# Mutating a nanobody against a DUF3223 domain

Target, a DUF3223 domain-containing protein from Alphaproteobacteria: MGKKKPVNLSSGLTFEAAGKANAYFKKVLNDTPLDQAVSPDNLSNVLALYKDYCNAVPGHDVPHKPINVFRRWNNDERPNGSYVTTSCFYVHFDNGAEKAFSYSKAVSAIANHFG

Starting binder, a 126-residue nanobody (VHH): QVQLVESGGGLVQAGGSLRLSCAVSGRTSNIAMEGWFRQAPGKEREFVATIVVSTDGPLYADSVKGRFTISRDTAKNMVFLQMNSLKIEDTALYYCAVLRYLRRRGGRPSQMKYYWGQGTQVTVSS

Numbering runs sequentially along each chain and follows no antibody scheme. All structures and outcomes here are computed predictions, not laboratory measurements.

The site centres on target strands carrying N68, F70, R72, W73 and H92, flanked by loop residues D35 and K65 and helical P40. In the starting design, CDR1 rests on target F70, CDR2 reaches P40, and CDR3 stretches from W73 to H92. Framework D62 forms a salt bridge with target K65. All mutations are in the binder, and each step builds on the current lead.

## Step 1: G106N + Y114N

Relative to the starting design, G106N + Y114N is predicted to weaken the association. In CDR3, G106 has no stable contact, while Y114 hydrogen-bonds to target H92 and lies against G96. The variant has no reliable pose. Losing the tyrosine's ring and reach is a plausible cause, but G106N may contribute. Both are dropped.

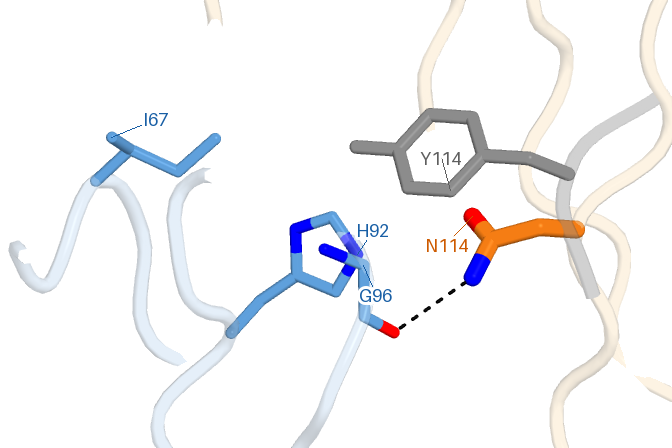
Y114N near target I67, H92 and G96, with the old side chain gray, the new one orange and target residues blue. In every panel, a dashed line is a polar contact in that particular model; the text counts only contacts that most of the models share.

## Step 2: Y114F

With Y114F alone, the binder is predicted to underperform the current lead. Phenylalanine keeps the ring but lacks the hydroxyl, and the model can no longer place the binder with confidence. This suggests that the hydrogen bond to target H92 helps seat the starting design. Y114 stays.

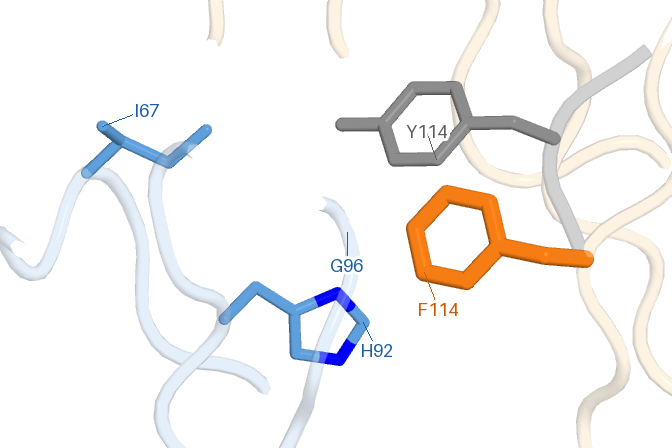
Y114F near target I67, H92 and G96.

## Step 3: G57F + P109S

With G57F + P109S, the binder is expected to grip the target better. CDR2 position 57, previously without a stable contact, now sets a ring against target P40, a favorable pairing of nonpolar surfaces. In CDR3, P109 packs against target W73, whereas serine only brushes W73 and N75. The added packing may explain the gain, though neither mutation is isolated. Both enter the current lead.

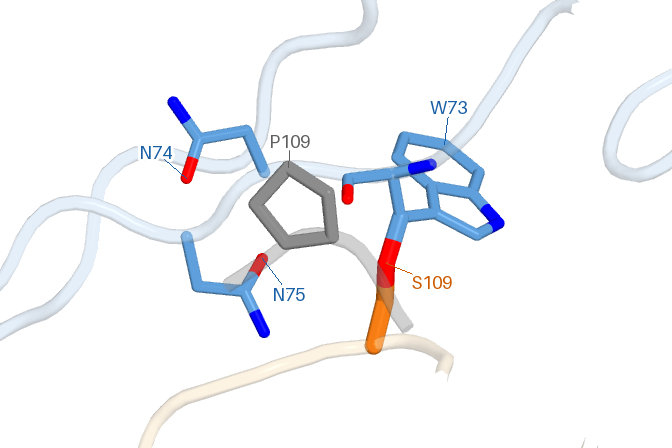
P109S near target W73, N74 and N75, with the old binder laid onto the new pose.

## Step 4: S110H + M112Y

Relative to the current lead, S110H + M112Y is predicted to weaken the association greatly. In CDR3, S110 hydrogen-bonds to target D35 and, through its backbone, to R72. M112 fits among target D35, F70, R72 and H92. No dependable pose remains, perhaps because rigid rings crowd a space suited to a small serine and a flexible methionine. Neither mutation is kept.

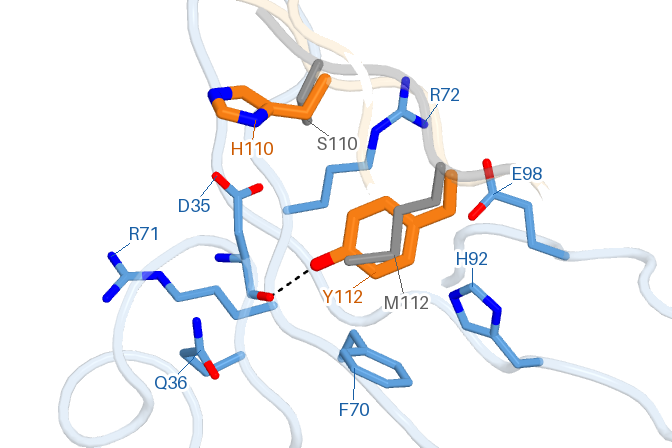
S110H + M112Y near target D35, F70, R72 and H92.

## Step 5: L99I + G107S

The L99I + G107S variant is predicted to fall far short of the current lead. CDR3 residue L99 nestles against target F70 and H92, while G107 has no lasting contact. The variant's placement is uncertain. Isoleucine branches closer to the backbone and may fit poorly here, although the serine could also disturb the loop. Both are discarded.

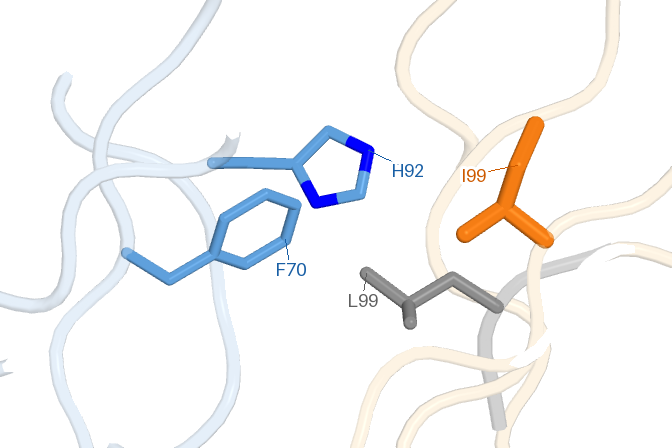
L99I near target F70 and H92.

## Step 6: G107T + Y114A

With G107T + Y114A, the modelled grip is worse. In this lead, Y114 lies against target G96, but its bond to H92 is no longer evident. Alanine removes the ring, and the variant finds no trustworthy pose. Lost packing is a reasonable inference, though threonine at the noncontacting position 107 could share responsibility. The current lead stands.

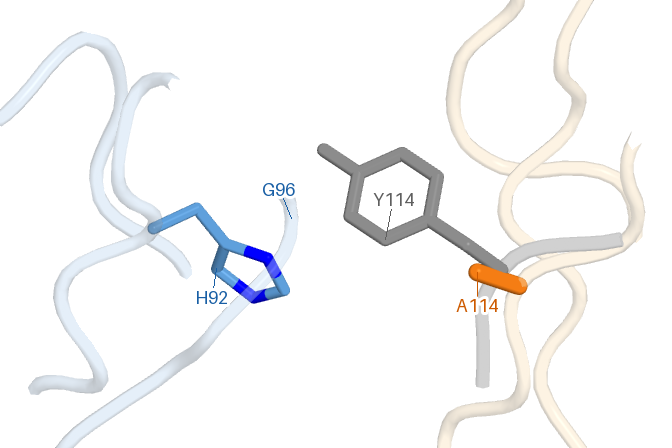
Y114A near target H92 and G96.

## Step 7: F57L

Compared with the current lead, F57L weakens the predicted association. Both side chains pack against target P40, so the contact partner is unchanged. A broad aromatic face probably covers the proline better than leucine's branched tip does. F57 stays.

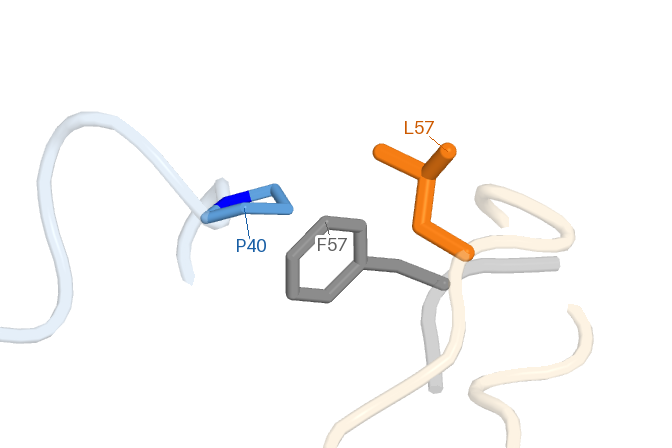
F57L beside target P40.

## Step 8: G107Y + Q111E

The G107Y + Q111E variant is predicted to perform much like the current lead. In CDR3, position 107 makes no consistent contact as either glycine or tyrosine. Position 111 only grazes target R72 before and after, so the new negative charge yields no salt bridge. Neither is carried forward.

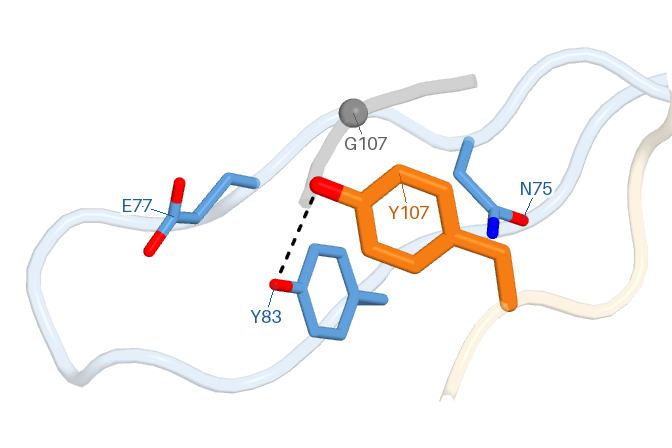
G107Y near target N75, E77 and Y83, with the old binder laid onto the new pose.

## Step 9: Y101R

With Y101R, the binder is expected to hold the target less well. CDR3 residue Y101 packs against target D35. Arginine keeps that contact and adds a hydrogen bond to the D35 backbone, but forms no salt bridge. The bond may not repay the cost of desolvating a charge and ordering a flexible chain. Y101 stays.

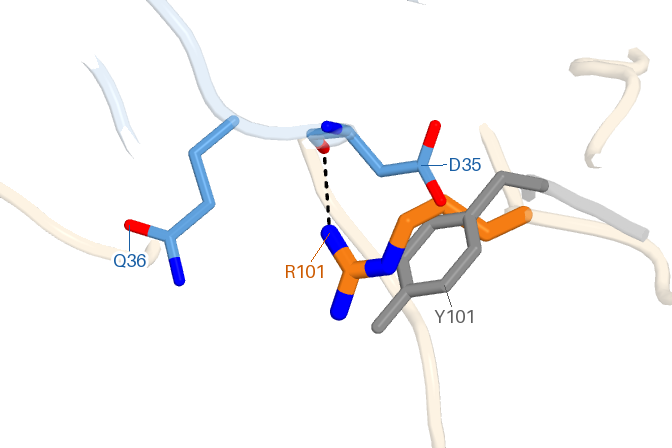
Y101R near target D35 and Q36.

## Step 10: M33E

Relative to the current lead, M33E strengthens the predicted association. CDR1 residue M33 packs against target F70. Glutamate preserves that packing and adds a hydrogen bond to target N68. It likely suits this boundary because its carbon stem can meet the ring while its carboxylate meets the amide. E33 joins the current lead.

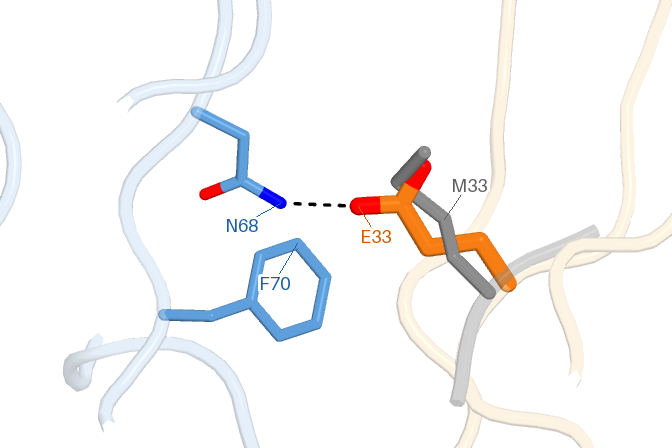
M33E near target N68 and F70.

## Step 11: V52D + Q111E

The V52D + Q111E variant is predicted to outperform the current lead. In CDR2, V52 skims target A37 and N68, while aspartate skims only A37. Position 111 still just grazes target R72, and binder A32 loses its packing on F70. These contacts do not explain the gain. The unchanged outcome in step 8 points tentatively toward V52D, but the background differs. Both are kept.

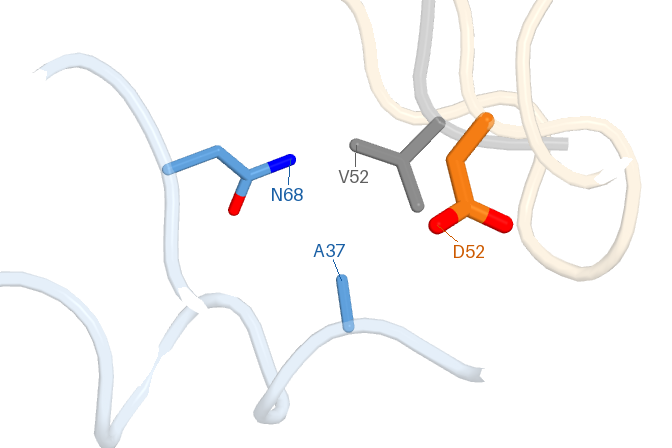
V52D near target A37 and N68.

## Step 12: D56G + G107Y

With D56G + G107Y, the predicted grip is about the same. Neither CDR2 position 56 nor CDR3 position 107 engages the target consistently before or after, which fits the lack of change. The current lead stands.

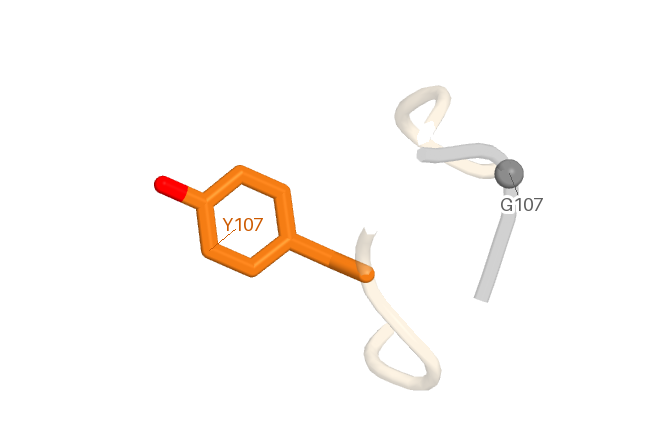
G107Y with the old binder laid onto the new pose and no target residue close enough to draw.

## Step 13: S54H + E111Y

Against the current lead, S54H + E111Y is predicted to weaken the association sharply. CDR2 residue S54 lightly touches target Q36, and E111 lightly touches R72. The variant cannot be positioned reliably. Such faint contacts do not account for the loss, though either ring might crowd the interface edge. Both are dropped.

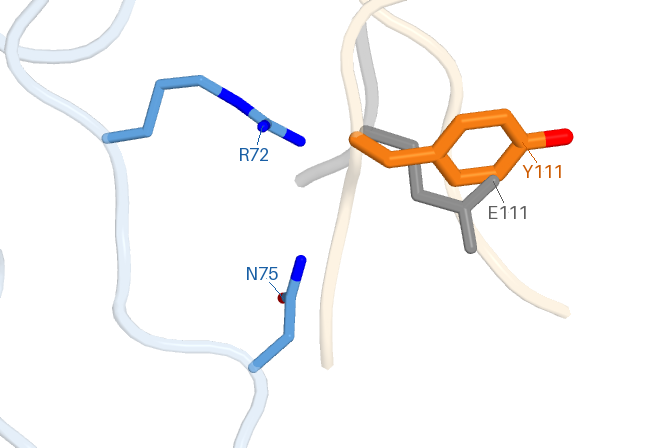
E111Y near target R72 and N75, with the variant laid onto the earlier design's pose.

## Step 14: L59E + Y101R + R105W + Y114L

The L59E + Y101R + R105W + Y114L variant is predicted to perform far below the current lead. It replaces CDR2 residue L59 against target N68, Y101 against D35 and Y114 against G96, along with R105, which has no stable contact. No credible pose emerges. Steps 2 and 9 make the tyrosine replacements suspect, but the effects cannot be separated. None is kept.

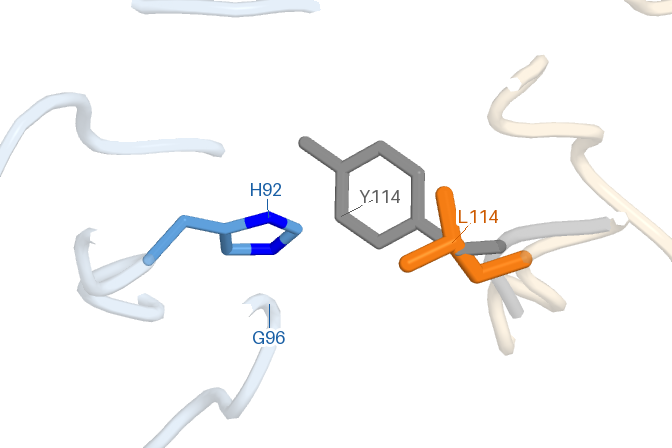
Y114L near target H92 and G96, with the variant laid onto the earlier design's pose.

## Step 15: E34M + D56G + L102F + G107Y

With E34M + D56G + L102F + G107Y, the binder is expected to grip better. Positions 34 (CDR1), 56 (CDR2) and 102 (CDR3) have no stable target contact before or after, and Y107 now brushes target N75. Binder S110 gains a hydrogen bond to the target W73 backbone, while S109 loses one it had formed with N75.

D56G + G107Y made little difference on this same lead, so E34M, L102F or both appear necessary for the gain, possibly by reshaping CDR3. All four are kept.

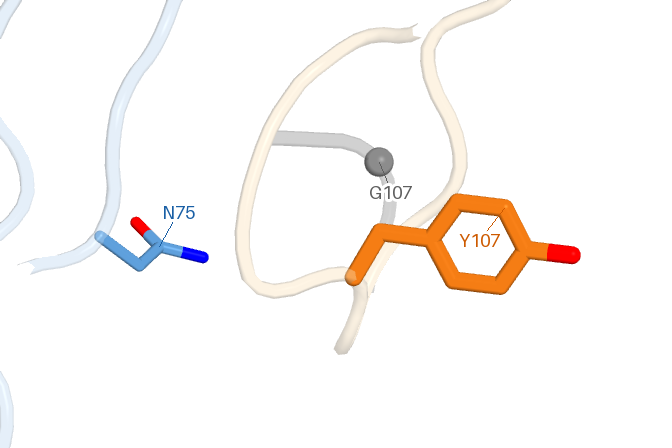
G107Y near target N75, with the old binder laid onto the new pose.

## The final design

The best design overall: QVQLVESGGGLVQAGGSLRLSCAVSGRTSNIAEMGWFRQAPGKEREFVATIDVSTGFPLYADSVKGRFTISRDTAKNMVFLQMNSLKIEDTALYYCAVLRYFRRRGYRSSEMKYYWGQGTQVTVSS

It carries M33E + E34M + V52D + D56G + G57F + L102F + G107Y + P109S + Q111E. Its interface is modelled confidently, and its predicted binding is far better than the starting design's. Unmutated residues also make contacts absent at the start. Binder R103 forms a salt bridge with target D35, hydrogen-bonds to the L34 backbone and leans on W73. Binder R108 lies against target N75 and Y83, and framework F37 meets G96.

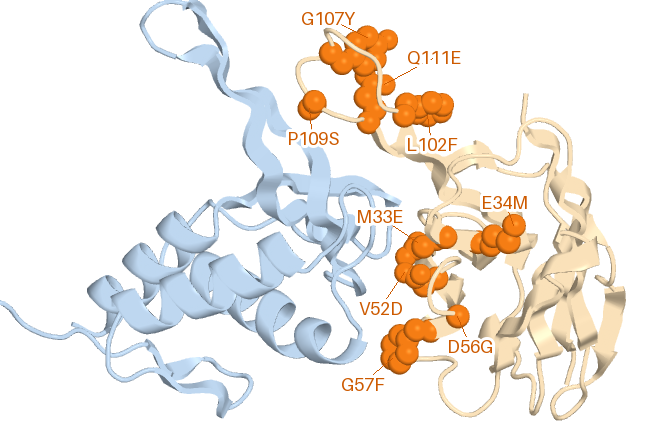
The final complex, with the target pale blue, the binder pale orange and side chains that differ from the start as orange spheres.

## What this target wants

The predictions favor a close-fitting CDR3 over target D35, F70, R72 and H92. That means leucine at binder position 99, a small hydrogen-bonding serine at 110 and a flexible methionine at 112, although these were only changed in pairs. Single mutations support tyrosine over arginine at 101, tyrosine over phenylalanine at 114, an aromatic ring at 57 against target P40, and glutamate at 33 spanning target N68 and F70.

Binder R103 and D62 supply charges complementary to target D35 and K65. Framework F47 packs against target I67 and D94 and makes a backbone hydrogen bond with D94. These three positions were never varied.

The predictions argue against replacing Y114 or placing arginine at 101, even with its extra hydrogen bond. They also caution against the paired bulky rings tried at 110 and 112 or at 54 and 111, and against L99I + G107S.